Designing a minibinder against a putative pre-16S rRNA nuclease from the Pseudomonas syringae group

Target sequence: MAALRLLLGIDYGTKQIGVAVGQAITGQARELCTLKAQNGVPDWDKVQALINEWKPDAIVVGLPLNMDGTPSEMSARAEKFSRKLNGRFGVTVYTHDERLTTFEAKGERMARGGQKGSYRDNPVDAIAAALLLQGWLDEHPELLNV

Starting binder sequence: LEELIRNRIEFVRQRIRRTNRYIRAAKSMPDSHSAHMRQIIRLLRKRKRRLRRLVRMLRRMLRRLQ

In silico complex, binder last:
Amino acid sequence: MAALRLLLGIDYGTKQIGVAVGQAITGQARELCTLKAQNGVPDWDKVQALINEWKPDAIVVGLPLNMDGTPSEMSARAEKFSRKLNGRFGVTVYTHDERLTTFEAKGERMARGGQKGSYRDNPVDAIAAALLLQGWLDEHPELLNV
Amino acid sequence: LEELIRNRIEFVRQRIRRTNRYIRAAKSMPDSHSAHMRQIIRLLRKRKRRLRRLVRMLRRMLRRLQ
């Protein structure tokens, strides 16, 4: 873990995949983009392009567990997606409990979407990716080793 | 480095304030007593505790640089 400097965060969905980026040195994550998916399958060339551009040391994939902490159908799909990422690209993949992130992302979207109506696409996925990656960074304070 | 730590402290403090807002919002919901909403409030409080520990850690690091 001590060598992790840049990470991507992923909010996996069957229609849309949110992507975020974070740096261990700042401990901050930010929204990056949203990828379209068909039945949980993204354009893998676009995923490769993101990896080539950002060269992440690891990827963090959110697990949308049931509120009682048990696996859900979507969390099982997210775990399968995590294995595909590792297999296709050779990048270390972590998973992160995102039960709270969905609640927070909806609150963030409502605050943004209720203002000007200048909203473009479905930013909840990218917001959720940033929030889950931020949560992961908060739980790994050892990455602040200075 | 000192400035980086100061900026991170302020960022985490902002996140604590936002977490407090979410706790208040969740408590004011019509279904605030449901099992679902109680679990959300519990998770928000857990996050708040982690963020406060993070602020304490960052403040210790800052003092060592001064």

The structures and binding effects described here, however plausible, were computed and not measured.

Round 1. With L44F+M57Y in place, the binder was predicted to bind more tightly than the starting design. On the binder's second helix, Leu44 had touched only target Leu100, whereas the broader Phe44 ring also reached Phe103 and Glu104. Further along, Tyr57 kept methionine's contact with target Pro141 and traded packing on Leu144 for a hydrogen bond to Asn145. Either change could have helped, and both were carried forward in the current lead.

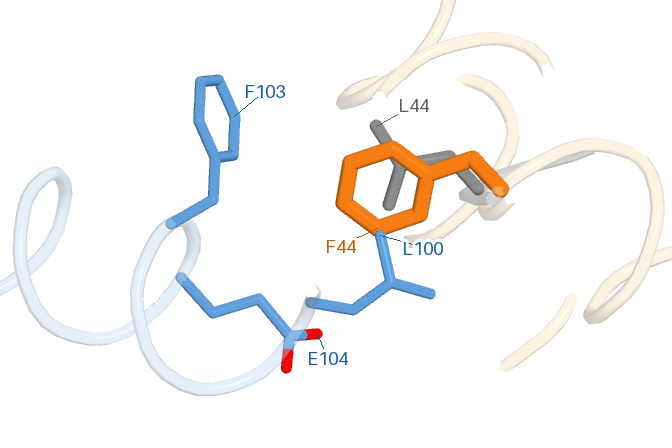
L44F beside target Leu100, Phe103 and Glu104, with the old side chain gray, the new one orange and target residues blue. In every panel, a dashed line is a polar contact in that particular model; the text goes by what most predictions agree on, which may be fewer bonds.

Round 2. I5T+F44K was expected to weaken the complex relative to the current lead. Lys44 formed a salt bridge with target Glu104 but lost Phe103, and Thr5, on the first helix, gave up isoleucine's packing on target Leu144. Binder Tyr22, His36 and Met61 also lost contacts. The new charge pair apparently did not repay the lost nonpolar packing.

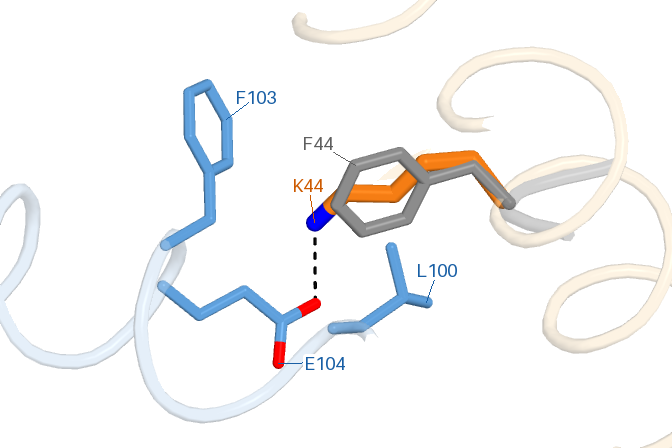
F44K with target Leu100, Phe103 and Glu104.

Round 3. Judged against the current lead, Q39E+F44M+M61F conferred about the same predicted binding and was not kept. Met44 retained target Leu100 and Phe103, though not Glu104. On the same helix, Glu39 and Phe61 preserved their predecessors' contacts with target Met67 and Leu144, respectively. A flexible hydrophobic side chain seemed a workable substitute for the ring at 44.

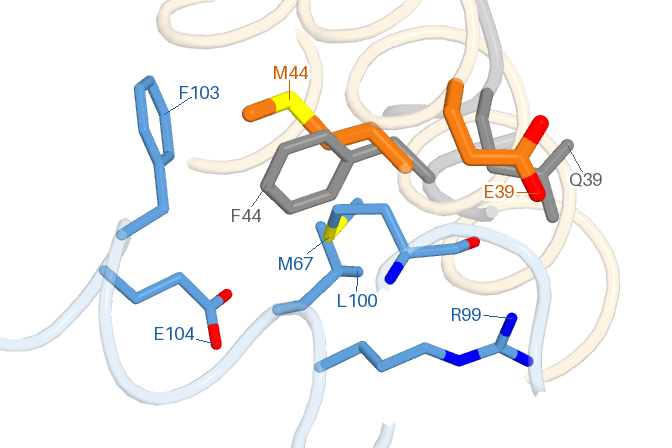
F44M and Q39E with target Met67, Arg99, Leu100, Phe103 and Glu104.

Round 4. The Q39F+L43F mutant was classed by prediction as strongly affinity-reducing. Binder Gln39 had rested against target Met67, and Leu43, one helical turn away, against Arg99 and Leu100. The variant could not be placed reliably on the target, so its contacts were unknown. Two rigid rings may have been too bulky for this patch.

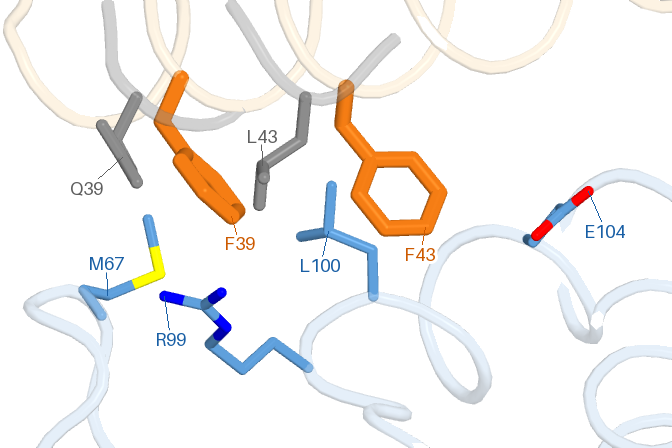
L43F and Q39F with target Met67, Arg99, Leu100 and Glu104.

Round 5. One would have expected the L1H+L43M variant to bind more weakly than the current lead. Met43 touched target Arg99 and Leu100 just as leucine had, while His1, at the binder's N-terminus, lost only a glancing contact with target Leu144. These small differences did not explain the result, although leucine's branched shape may have fitted better at 43.

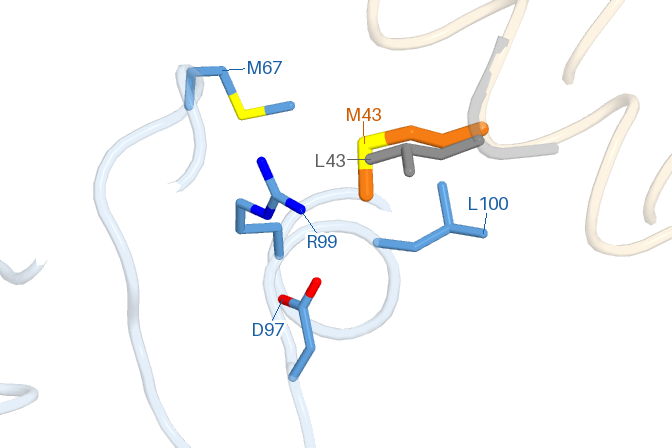
L43M with target Met67, Asp97, Arg99 and Leu100.

Round 6. The R8E+L43N+F44L form was predicted to grip the target far less tightly, and no dependable binding arrangement emerged. In the current lead, Arg8 on the first helix packed against target Gly27 and hydrogen-bonded to the backbone of Leu137. Glutamate cannot donate such a bond. The other mutations made binder position 43 polar and 44 smaller, both beside target Leu100, so several causes were possible.

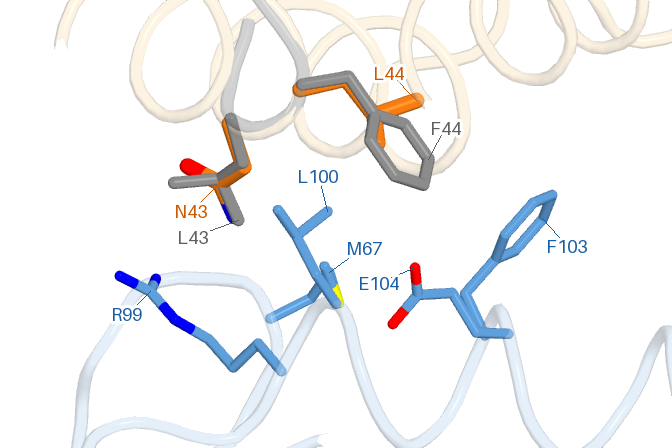
L43N and F44L, laid onto the earlier design's pose, with target Met67, Arg99, Leu100, Phe103 and Glu104.

Round 7. With L1F+R50L+L51I introduced, the modelled binder held the target much more loosely. On the second helix, Leu50 still touched target Glu139 but could not reproduce arginine's salt bridge. Ile51 packed on target Asp138 as leucine had, and Phe1 found no stable partner. Removing a positive charge beside two acidic residues was a plausible cause, though it was not tested alone.

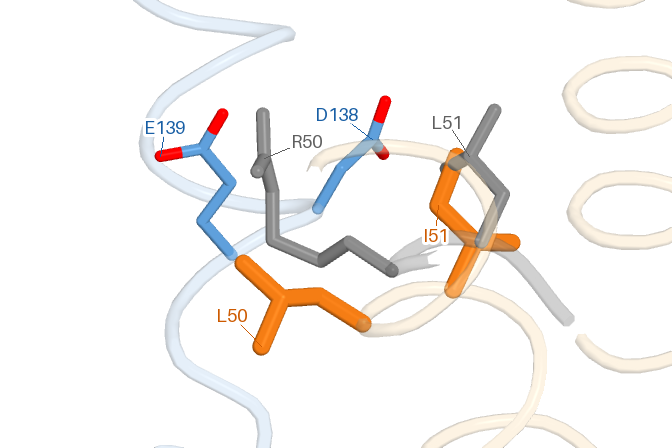
R50L and L51I with target Asp138 and Glu139.

Round 8. Y57F+L58R was expected to weaken the complex. Lacking tyrosine's hydroxyl, binder Phe57 lost the hydrogen bond to target Asn145, and it also left Pro141. Position 58 exchanged a faint contact with target Leu144 for an equally faint one with Gly27. Binder Arg8 shifted to the backbone of target Ala24 and Ile25, and Met61 lost Leu144, suggesting a disturbance that extended beyond one hydrogen bond.

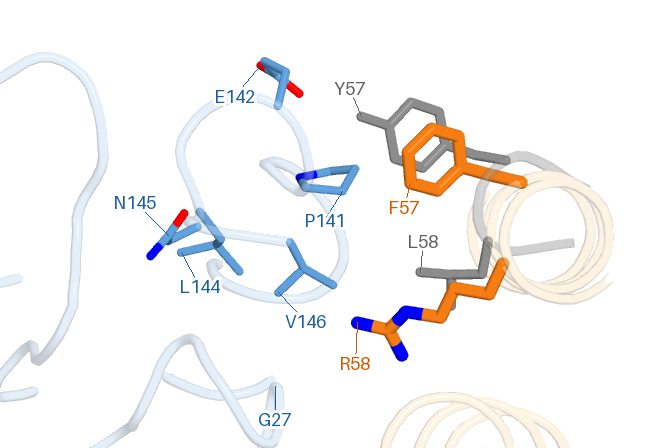
Y57F and L58R with target Gly27, Pro141, Leu144 and Asn145.

Round 9. Against the current lead, R18K+M61T conferred improved predicted binding, and both mutations were carried forward. On the first helix, Arg18 had no persistent contact in the lead, whereas Lys18 packed on target Glu108 and formed a salt bridge with it. Thr61 only brushed target Leu144 and Val146, and binder Tyr57 lost its bond to Asn145. The new charge pair offered the simplest explanation, but the two mutations were not separated.

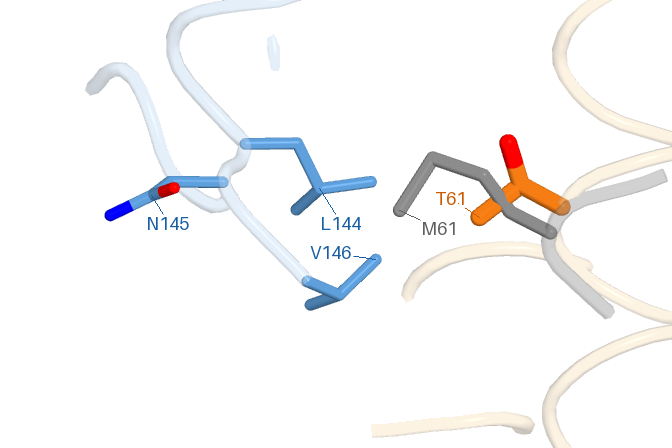
M61T with target Leu144, Asn145 and Val146.

Round 10. Prediction placed the Y22R+L51V mutant in the affinity-reducing class. Tyr22, on the first helix, had packed on target Glu104 and hydrogen-bonded to both its backbone and Glu108. Arg22 merely grazed these residues and Gly107, despite its complementary charge. The shorter Val51 also drew back from target Asp138. Opposite charge alone was apparently no replacement for a well-placed ring and hydroxyl.

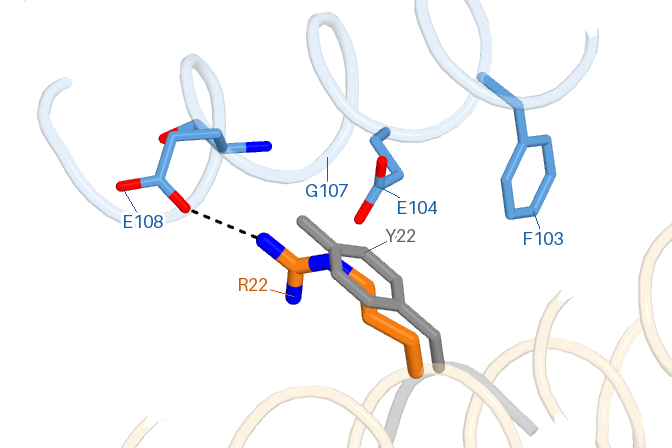
Y22R with target Phe103, Glu104, Gly107 and Glu108.

Round 11. The F11H+H33K variant would have been expected to bind about as tightly as the current lead, which was retained. Phe11, on the first helix, had packed on target Gln28 and Gln134. His11 lost Gln134 but added a hydrogen bond to Gln28, perhaps an even trade at this polar site. Position 33, in the binder's loop, made no lasting contact with either side chain.

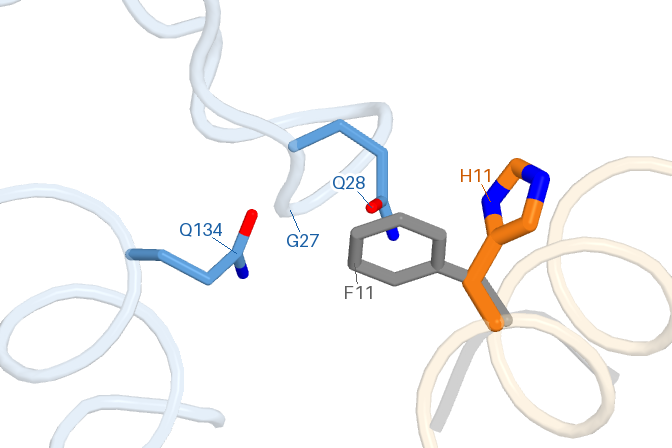
F11H with target Gly27, Gln28 and Gln134.

Round 12. The F11H+F44L+Y57L form was computed to grip the target about as tightly, so the lead stood. His11 again hydrogen-bonded to target Gln28, now joined by binder Arg15. Leu44 touched only target Leu100, and Leu57 kept Pro141, while binder Ile5 and Arg8 each lost a contact. The neutral result showed that neither ring gained in round 1 was indispensable in this combination.

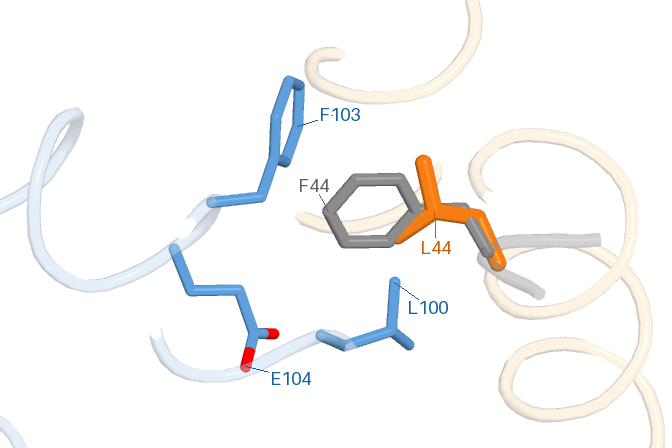
F44L with target Leu100, Phe103 and Glu104.

Round 13. With Q39E+F44L in place, the binder was predicted to bind more loosely. Glu39 gained a salt bridge to target Arg99 but lost glutamine's hydrogen bond to the Met67 backbone, and Leu44 again gave up target Phe103 and Glu104. Each mutation had appeared earlier in a neutral combination, so their costs may have added up here or been offset there.

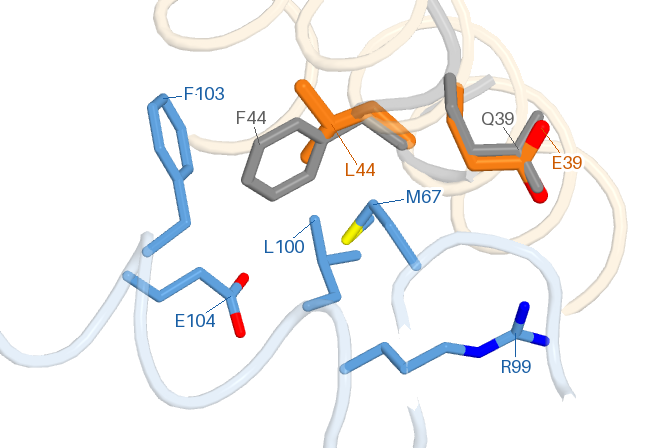
F44L and Q39E with target Met67, Arg99, Leu100, Phe103 and Glu104.

Round 14. L43I+L51Q was expected to weaken the complex greatly. Ile43 still touched target Arg99 and Leu100, Gln51 kept only marginal contact with Asp138, and binder His36 lost target Met67. These changes hardly accounted for so large a drop. Isoleucine branches closer to the backbone than leucine and favors helices less, which may have altered the fit at 43.

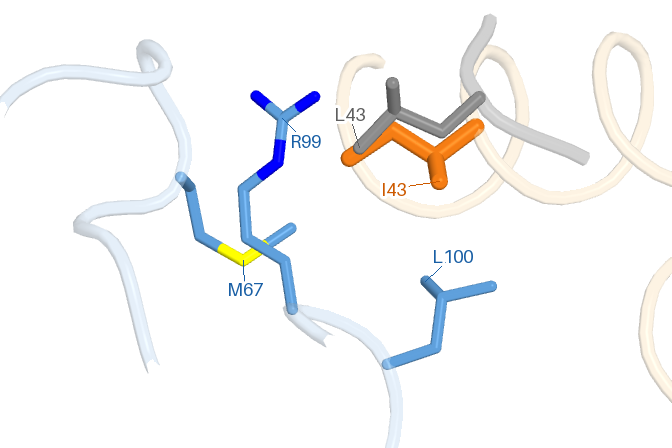
L43I with target Met67, Arg99 and Leu100.

Round 15. Compared with the current lead, L1M+H36D+I40R conferred improved predicted binding, and all three mutations were carried forward. Met1 kept leucine's contact with target Val146 and also reached Ile25. On the second helix, Asp36 and Arg40 packed on target Met67 and Phe103, respectively, as their predecessors had, while binder Gln39 lost its hydrogen bond to Met67. The contacts explained little, although Asp36 and Arg40, a turn apart, could have stabilized the helix by pairing their charges.

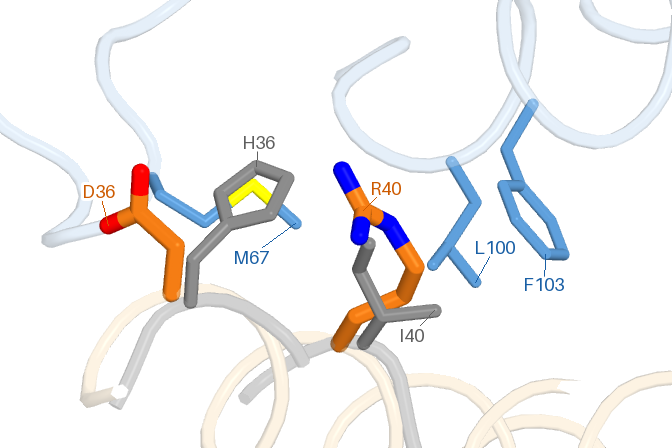
I40R and H36D with target Met67, Leu100 and Phe103.

Round 16. The V12T+L51N mutant was classed as roughly affinity-neutral in the prediction and was set aside. Position 12, on the first helix, had no regular target partner before or after. Asn51 scarcely reached target Asp138, but binder Arg50 now packed there and may have compensated. Losing leucine at 51 was therefore tolerable, which cautioned against blaming that position alone for rounds 7, 10 and 14.

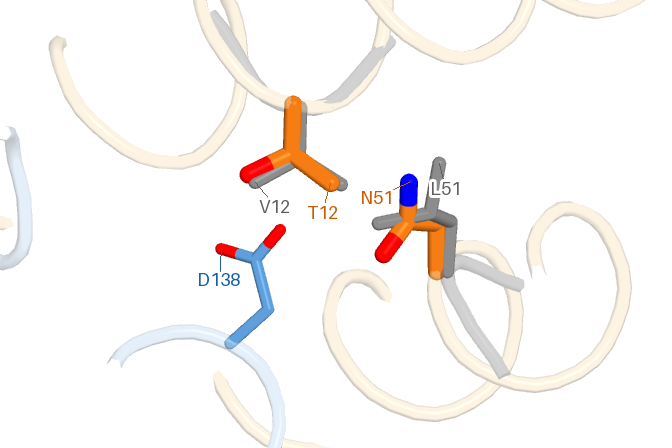
L51N and V12T with target Asp138.

Round 17. One would have expected R40Y+F44W+R47H to bind more weakly than the current lead. Tyr40 added target Met67 and Lys106 to its Phe103 contact. Trp44 kept Phe103 but moved from Leu100 and Glu104 toward Gly107 and Met110. His47 touched target Leu100 and replaced arginine's salt bridge to Glu104 with a hydrogen bond. Binder Tyr22 and Asp36 lost existing contacts, suggesting that the larger rings found new surface by disrupting the established fit.

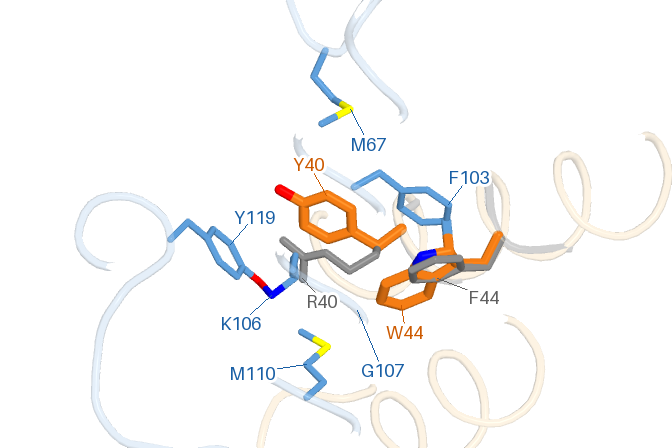
F44W and R40Y, with the old binder laid onto the new pose, near target Met67, Phe103, Lys106, Gly107 and Met110.

Round 18. The F11T+K18N+Q39M form was predicted to grip about as tightly and did not replace the lead. Thr11, like histidine before it, traded target Gln134 for a hydrogen bond to Gln28. Asn18 lost the salt bridge to target Glu108, Met39 stayed on Met67, and binder Ala26 gained contact with target Phe103. The bridge formed in round 9 was thus dispensable here, possibly because the new contacts made up for it.

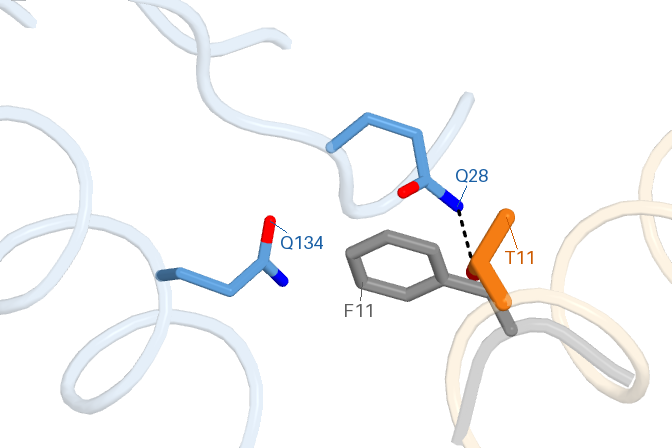
F11T with target Gln28 and Gln134.

Round 19. With I5V+Q14E on the first helix, predicted binding remained about as before, and the lead was unchanged. Val5, one carbon smaller than isoleucine, only skimmed target Leu144, and position 14 made no sustained contact as either glutamine or glutamate. Slightly reduced packing at this end of the interface seemed to cost little.

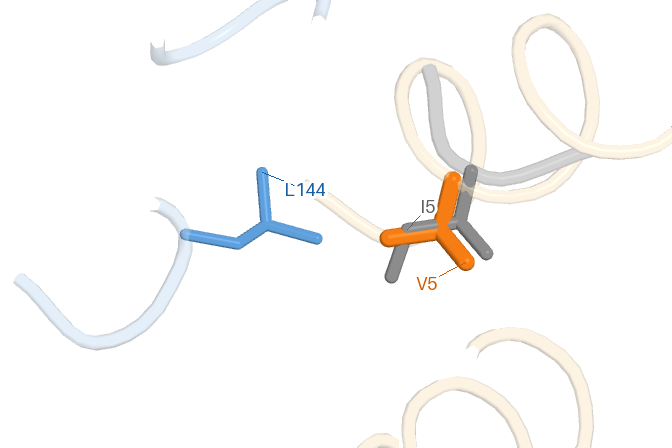
I5V with target Leu144.

The best design overall was the lead from round 15, carrying L1M+R18K+H36D+I40R+L44F+M57Y+M61T. It was predicted to bind far better than the starting design, with a confidently modelled interface.

Final binder sequence: MEELIRNRIEFVRQRIRKTNRYIRAAKSMPDSHSADMRQRIRLFRKRKRRLRRLVRYLRRTLRRLQ

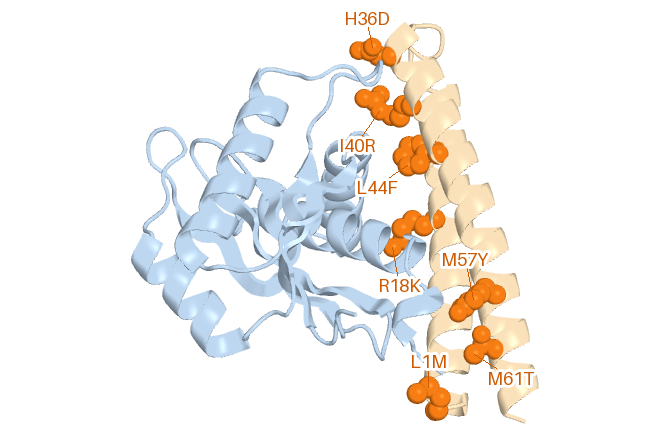
The final complex, with the target pale blue, the binder pale orange and side chains that differ from the start as orange spheres.

Taken together, the predictions favored a hydrophobic core against target Leu100 and Phe103. Binder position 43 was best left as leucine, since every variant that replaced it fared worse, though always alongside other mutations. Position 44 favored phenylalanine; methionine and leucine were tolerated in some combinations, while lysine and tryptophan appeared only in variants predicted to be weaker. Beside this core, Tyr22 offered both a ring and hydrogen bonding to target Glu104 and Glu108.

Around the core, the favored design met the target's acidic residues with positive charges: binder Arg15 with Asp138, Lys18 with Glu108, Arg47 with Glu104 and Arg50 with Glu139. Lys18 proved replaceable, and Arg15 was never varied. Arg8 lay against target Gly27, while Met1, Leu4, Ile5, Leu54 and Tyr57 covered the nonpolar surface formed by target Ile25, Pro141, Leu144 and Val146. Binder position 11 accepted either phenylalanine or a hydrogen-bonding side chain facing target Gln28.

The predictions argued against combinations that crowded binder positions 39 to 44 with additional or larger rings, removed the arginines at 8, 47 or 50, or gave up established packing and hydrogen bonds for a new charge.